Client: Which surface of the target does this binder cover?

Consultant: The target is the flagellar biosynthesis protein FliS from a Rhodobacterales bacterium. The 76-residue minibinder covers a largely hydrophobic patch across several of its helices and an adjoining loop, using its own first and third helices and both tails. Every structure and binding outcome here is computed rather than measured.

Client: The target sequence is: MNISLARQHYTMTKENSVSNADQNAFAIKLAMEQLIKAMNGLMSDVPIEDKEQHFEIALTRIYLLQKCLDFKAGGELAKNLFRVYEHVRQEIIKSSTGAADAKNLENAIAYITLIYDGWSEITEKA

The starting binder is: QEFYSAKEVGELLFKSALELFKRKLKEAEENGDSSETIRKYKRAVEKTEEALENGEVGSPSAPSALAFALAIVLDV

Predicted complex (target, then binder):
């Protein structure tokens, strides 16, 4: 009983203790999912006063994605990702004032979806 | 007021991913990293070059190369 209970406790502790790298990978995947969902909400046909939460979620998530970039390690790829993310951020802001072109917002969703599909392969295989 | 198309964004990301993989391969060779590590980066270079040549960037058929590059860039 004592050895079996100790192994069970160790296994439960190990399974509940996720590394910082694994936690960061999941957090980034979730941020992309929440961003895409919020942006689709911005595309929806509901009144603009019903979109306030979508704007707040989209802005905070795109900011998080920009802050997670490692420019030293990633070089030009990190710069290009930042440029794509900054364009998306500007379209979200335009959407909050009614200035966004629907085509531009659709393209912005497509850019995030492309990156999300790549990222999902990493997290699904872990 | 057009930015890039989704295909053009894919090309941009894959071209810079290729540059990253070539740098990582050179570093791995210079540092004397394991054969397994060097093989991993060589395969990444090859797959990324193939995707760019075939115009398949941003497609589901090339997700492994982009995923690997993203893991490096996103510090995970």
């Amino acid at each position: 009983m004592n050895i079996s209970l100790a192994r069970q406790h160790y296994t439960m502790t190990k399974e509940n203790s996720v590394s910082n790298a694994d936690q960061n990978a999941f957090a980034i995947k979730l941020a992309m999912e929440q961003l895409i969902k919020a942006m689709n909400g911005l595309m929806s046909d509901v009144p603009i006063e019903d979109k306030e939460q979508h704007f707040e979620i989209a802005l905070t998530r795109i900011y998080l994605l920009q802050k997670c970039l490692d420019f030293k390690a990633g070089g030009e790829l990190a710069k290009n990702l930042f440029r794509v993310y900054e364009h998306v951020r500007q379209e979200i802001i335009k959407s909050s004032t009614g200035a966004a072109d629907a085509k531009n917002l659709e393209n912005a969703i497509a850019y995030i979806t492309l990156i999300y599909d790549g990222w999902s392969e990493i997290t699904e295989k872990a | 007021q057009e930015f890039y198309s989704a295909k053009e964004v894919g090309e941009l990301l894959f071209k810079s991913a290729l540059e990253l993989f070539k740098r990582k391969l050179k570093e791995a060779e210079e540092n004397g990293d394991s054969s397994e590590t060097i093989r991993k980066y060589k395969r990444a270079v090859e797959k990324t070059e193939e995707a760019l040549e075939n115009g398949e960037v941003g497609s589901p058929s090339a997700p492994s190369a982009l995923a690997f590059a993203l893991a490096i860039v996103l510090d995970v």

The first candidate is A71M, where the binder's Ala71, in helix 3, rests against target Ile122. What happens?

Consultant: It scores level with the starting design, which remains the incumbent, or best so far. Met71 meets the same Ile122, so its extra length seems to add little.

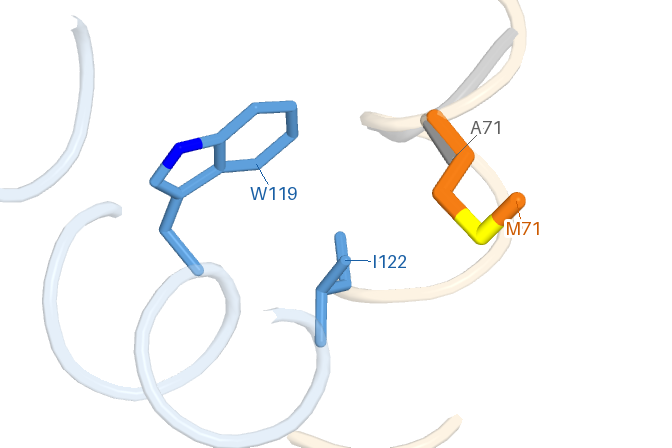
A71M near target Trp119 and Ile122, with the old side chain gray, the new one orange and target residues blue. The close-ups each come from a single predicted structure, whose polar contacts are dashed; some don't hold up in repeat predictions, and the text doesn't count them.

Client: What about D75R? Asp75, in the binder's tail, sits close to target Asp70.

Consultant: Predicted binding is stronger, making this the incumbent. Arg75 only grazes Asp70, so the likely benefit is relief of repulsion between two negative charges. Binder Pro63 and Ala67 also gain contact with target Asp117 and Gly118, respectively.

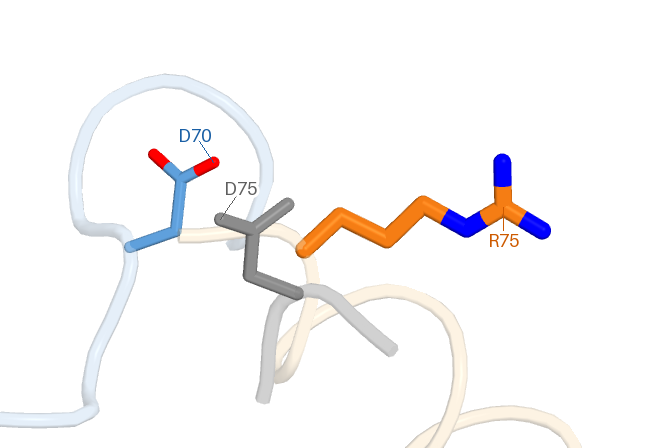
D75R beside target Asp70.

Client: Next come L20F and S64I together. Leu20, in helix 1, brushes target Ala73, Gly74 and Leu77, while Ser64, in helix 3, has a backbone hydrogen bond with target Glu121.

Consultant: The pair scores below the incumbent. Phe20 finds no new partner, Ile64 trades the hydrogen bond for packing, and binder Leu70 loses target Gly118. Either mutation could be responsible.

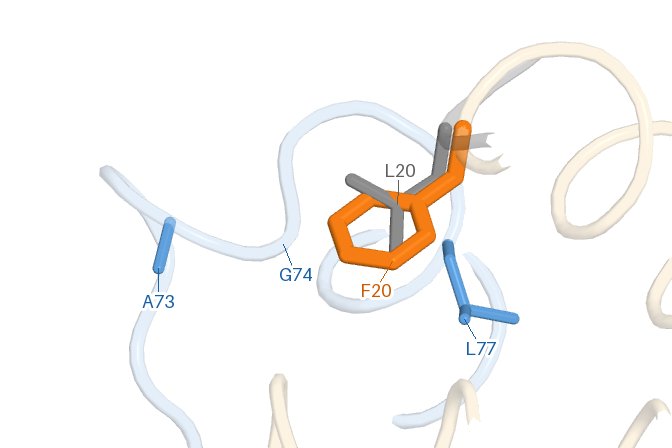
L20F with target Ala73, Gly74 and Leu77.

Client: And S5K? Ser5, just before the binder's first helix, lightly touches target Tyr111.

Consultant: It underperforms in silico. Lys5 makes the same faint contact, so the contacts don't explain the drop.

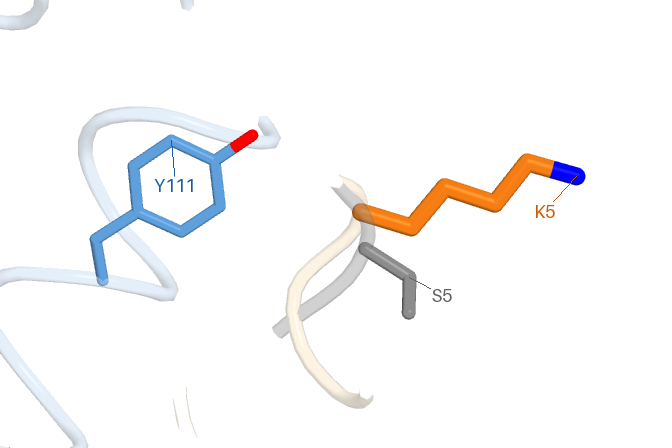
S5K next to target Tyr111.

Client: How about L13M with L74W? Leu13, in helix 1, nestles among target Leu77, Asn80, Leu81 and Ile115. Leu74, in the tail, lies against target Ile28 and Trp119.

Consultant: Predicted binding is weaker. Trp74 reaches more of the target, including Met32, Cys68, Leu69 and Tyr85, but Met13 loses Leu77 and Ile115. That loss may outweigh the gain, or tryptophan may crowd its pocket.

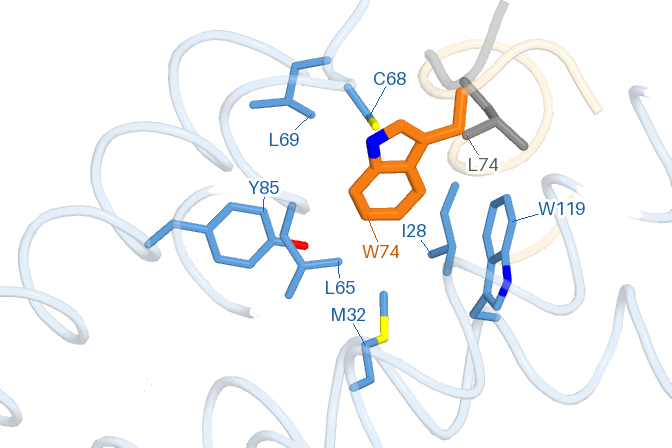
L74W among target Ile28, Met32, Leu65, Cys68, Leu69, Tyr85 and Trp119.

Client: Then Q1D with I72Y? The binder's Gln1 has no lasting target contact, and Ile72, in helix 3, just reaches target Ala73.

Consultant: This candidate scores below the incumbent. Asp1 remains unengaged, Tyr72 merely skims target Ala73 and Gly74, and binder Leu70 loses target Gly118. The ring may disturb helix 3, though its effect can't be separated from the added charge.

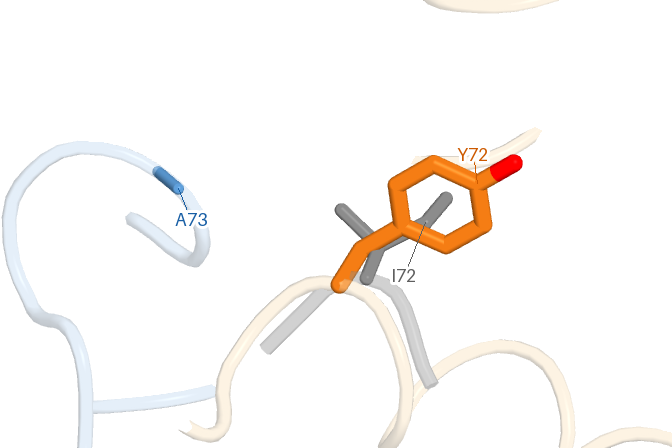
I72Y near target Ala73.

Client: What does V73Y do? Val73, in helix 3, shares a backbone hydrogen bond with target Asp70 and sits against target Gly74 and Leu77.

Consultant: It weakens predicted binding. Tyr73 reaches target Leu69, Ala78 and Leu81, but gives up the hydrogen bond and Leu77. A large ring probably prevents the two backbones from pairing.

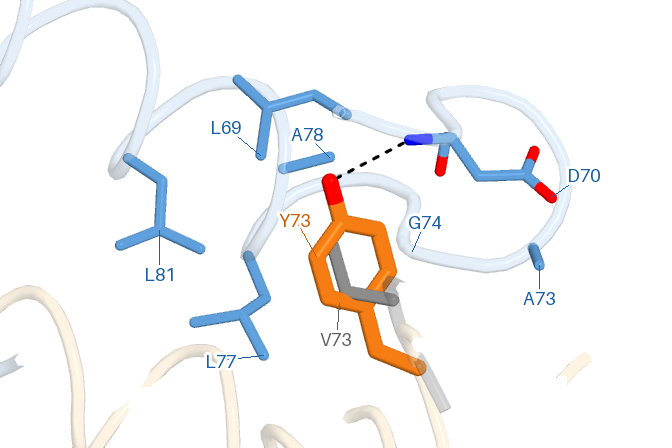
V73Y with target Leu69, Asp70, Gly74, Leu77, Ala78 and Leu81.

Client: And S16F? Ser16, in helix 1, lies against target Glu76 and Leu77 and hydrogen-bonds to target Asn80.

Consultant: It scores far below the incumbent. Phe16 keeps those neighbors but cannot make the hydrogen bond, and binder Leu13, Pro63 and Ala67 also lose contacts. This spot seems to need a small polar side chain for the helices to sit closely.

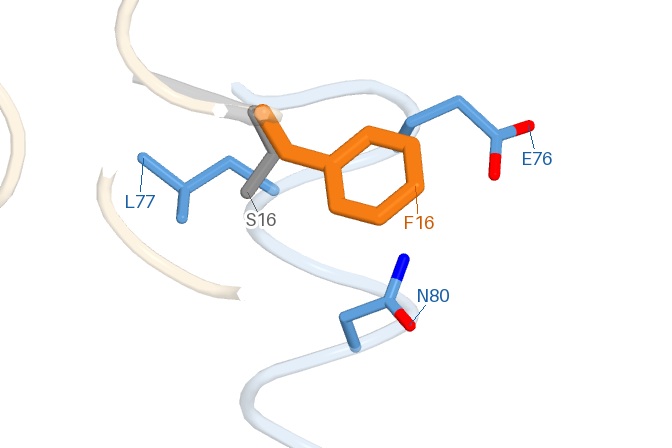
S16F beside target Glu76, Leu77 and Asn80.

Client: Another candidate combines L13N and R75P. Binder Leu13 contacts target Leu77, Asn80, Leu81 and Ile115, and binder Arg75 grazes target Asp70.

Consultant: Predicted binding is far weaker. The binder can't be placed reliably, so its new contacts are unknown. Asparagine is plausibly a poor match for that greasy patch, and proline may distort the tail, but neither is isolated here.

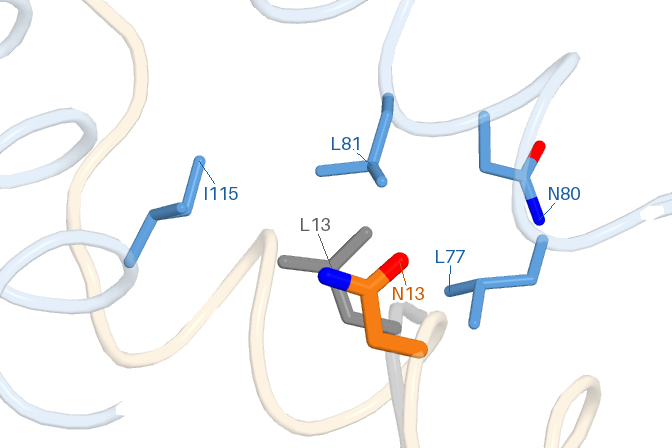
L13N laid onto the earlier design's pose, with target Leu77, Asn80, Leu81 and Ile115.

Client: What about A71M now that the binder carries Arg75? Here Ala71 only brushes target Trp119 and Ile122.

Consultant: The result is about even, and the incumbent stays. Met71 settles against target Ala25, Trp119 and Ile122, while binder Pro63 loses target Asp117. Extra packing here again appears to buy little.

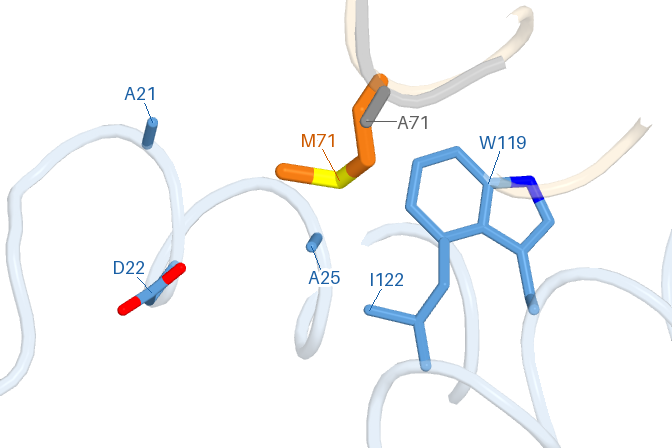
A71M with target Ala21, Asp22, Ala25, Trp119 and Ile122.

Client: And L20Q? Binder Leu20 still has light contact with target Ala73, Gly74 and Leu77.

Consultant: It underperforms in silico by a wide margin. Gln20 hydrogen-bonds to the backbone of target Ala73 and meets target Gly74, yet binder Leu70 loses target Gly118. The new bond may not repay the cost of stripping water from the amide, or leucine may support the binder's own fold.

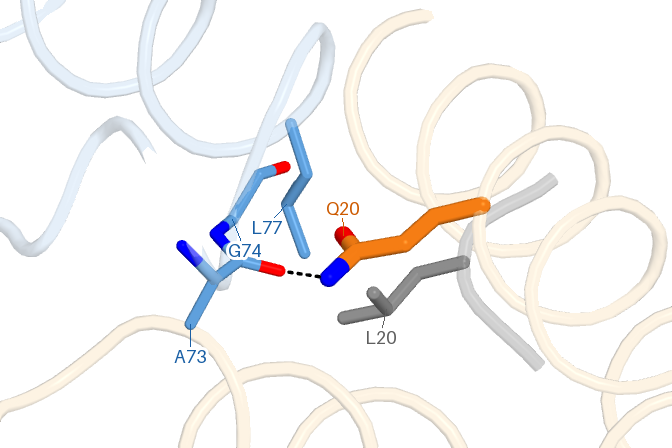
L20Q near target Ala73, Gly74 and Leu77.

Client: Next are L70A and V76K. Leu70, in helix 3, presses against target Leu81, Ile115, Gly118 and Trp119, and the binder's terminal Val76 against target Cys68.

Consultant: Together they score below the incumbent. Ala70 scarcely reaches target Leu77 and Trp119, while Lys76 lies against target Asp70. Lost hydrophobic packing is the natural suspect, though the pair alone can't establish that.

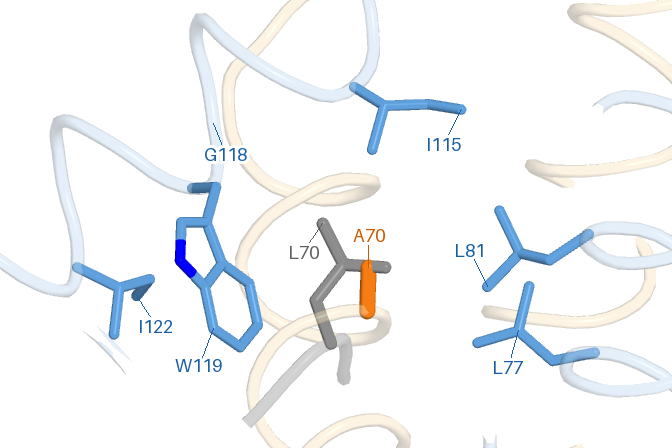
L70A among target Leu77, Leu81, Ile115, Gly118, Trp119 and Ile122.

Client: And V76K alone, replacing the valine that touches target Cys68?

Consultant: Predicted binding is essentially unchanged, so Val76 stays. Lys76 just brushes target Asn24. Since the lysine is tolerated, L70A probably caused the previous candidate's drop.

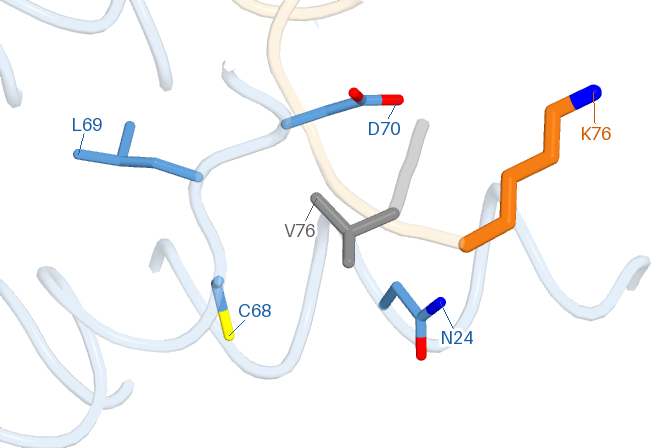
V76K with target Asn24, Cys68, Leu69 and Asp70.

Client: How do Y4S and L74Q fare together? Tyr4, in the binder's opening loop, has a backbone hydrogen bond with target Tyr111, and binder Leu74 rests on target Ile28 and Trp119.

Consultant: This candidate outperforms the incumbent in silico and replaces it. Gln74 keeps both neighbors, adds target Leu69, and hydrogen-bonds to target Tyr85 and the backbone of target Leu65 and Cys68. Its own backbone bonds to target Asn24. Ser4 makes only faint contact, but binder Phe3 and Ser5 gain backbone hydrogen bonds to Tyr111. Glutamine plausibly satisfies polar groups in the pocket that leucine cannot, although either mutation could supply the gain.

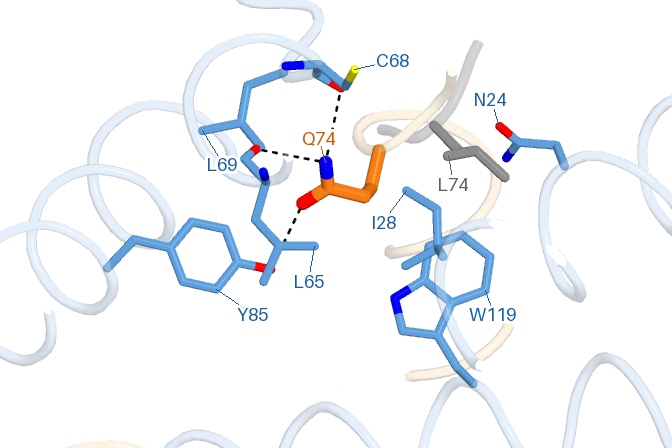
L74Q among target Asn24, Ile28, Leu65, Cys68, Leu69, Tyr85 and Trp119.

Client: What does L20Q do on this incumbent, where binder Leu20 skims target Ala73 and Leu77?

Consultant: Predicted binding is weaker. Gln20 again bonds to the backbone of target Ala73, while binder Arg75 loses the salt bridge it now makes with target Asp70. Two setbacks suggest leucine matters more than its light contacts imply.

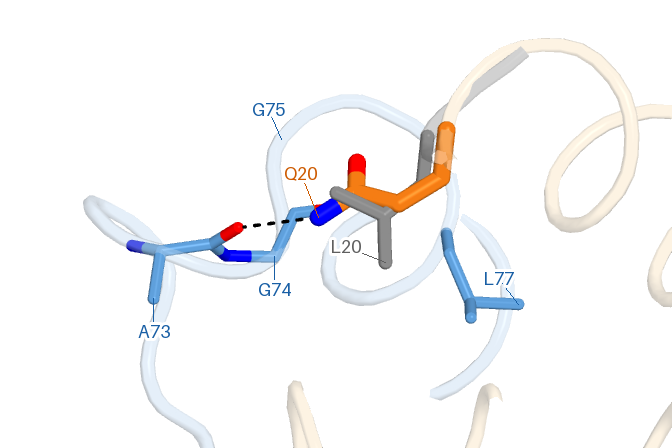
L20Q beside target Ala73, Gly74, Gly75 and Leu77.

Client: And P63K? Pro63, in helix 3, lightly touches target Asp117, Gly118 and Glu121.

Consultant: It scores above the incumbent and is carried forward. Lys63 lies against Asp117 and Glu121, although binder Ser64 loses its backbone hydrogen bond with Glu121. A positive charge likely suits this acidic patch, even without a defined salt bridge.

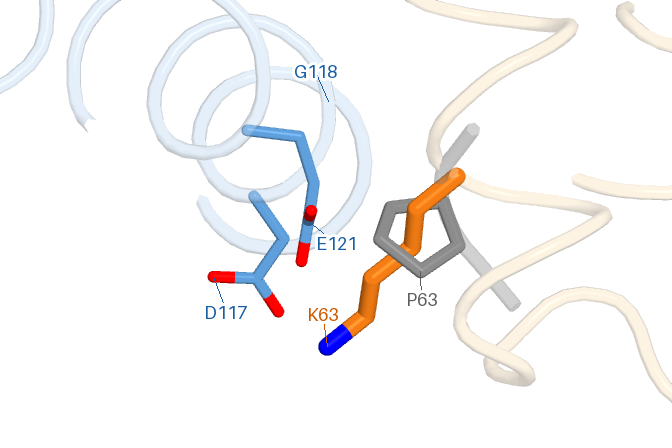
P63K with target Asp117, Gly118 and Glu121.

Client: Which design is best overall?

Consultant: That last candidate, carrying Y4S, P63K, L74Q and D75R. It scores far above the starting design, and its interface is predicted with confidence.

Its sequence is: QEFSSAKEVGELLFKSALELFKRKLKEAEENGDSSETIRKYKRAVEKTEEALENGEVGSPSAKSALAFALAIVQRV

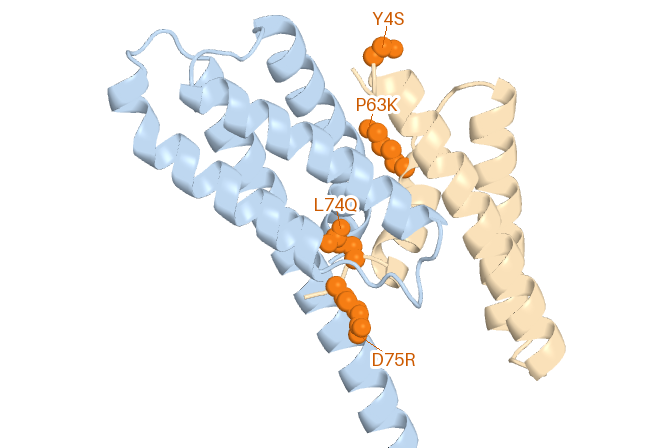
The whole final complex, with the target pale blue, the binder pale orange and side chains that differ from the start as orange spheres.

Client: So what does this target want from a binder?

Consultant: The predictions favor a hydrophobic center, with binder Leu13 and Leu70 covering target Leu77, Leu81, Ile115 and Trp119. Binder Phe3 and Val9 extend it over target Val84 and Tyr111, though no candidate varies them. Nearby, the preferred binder residues are a small hydrogen-bonding Ser16, an aliphatic Leu20 and a compact Val73 that lets the backbones pair. Binder Gln74 appears to suit the partly polar pocket at target Tyr85, with the caveat that it comes paired with Y4S.

At the edges, the predictions favor positive side chains at binder positions 63 and 75, facing the target's acidic residues, while methionine at 71 and lysine at 76 make little difference. They disfavor a negative charge at 75, aromatic bulk at 16 or 73, glutamine at 20 and, probably, shrinking Leu70 or making Leu13 polar. Extra contacts alone are a poor guide, especially when they cost an existing hydrogen bond or central packing.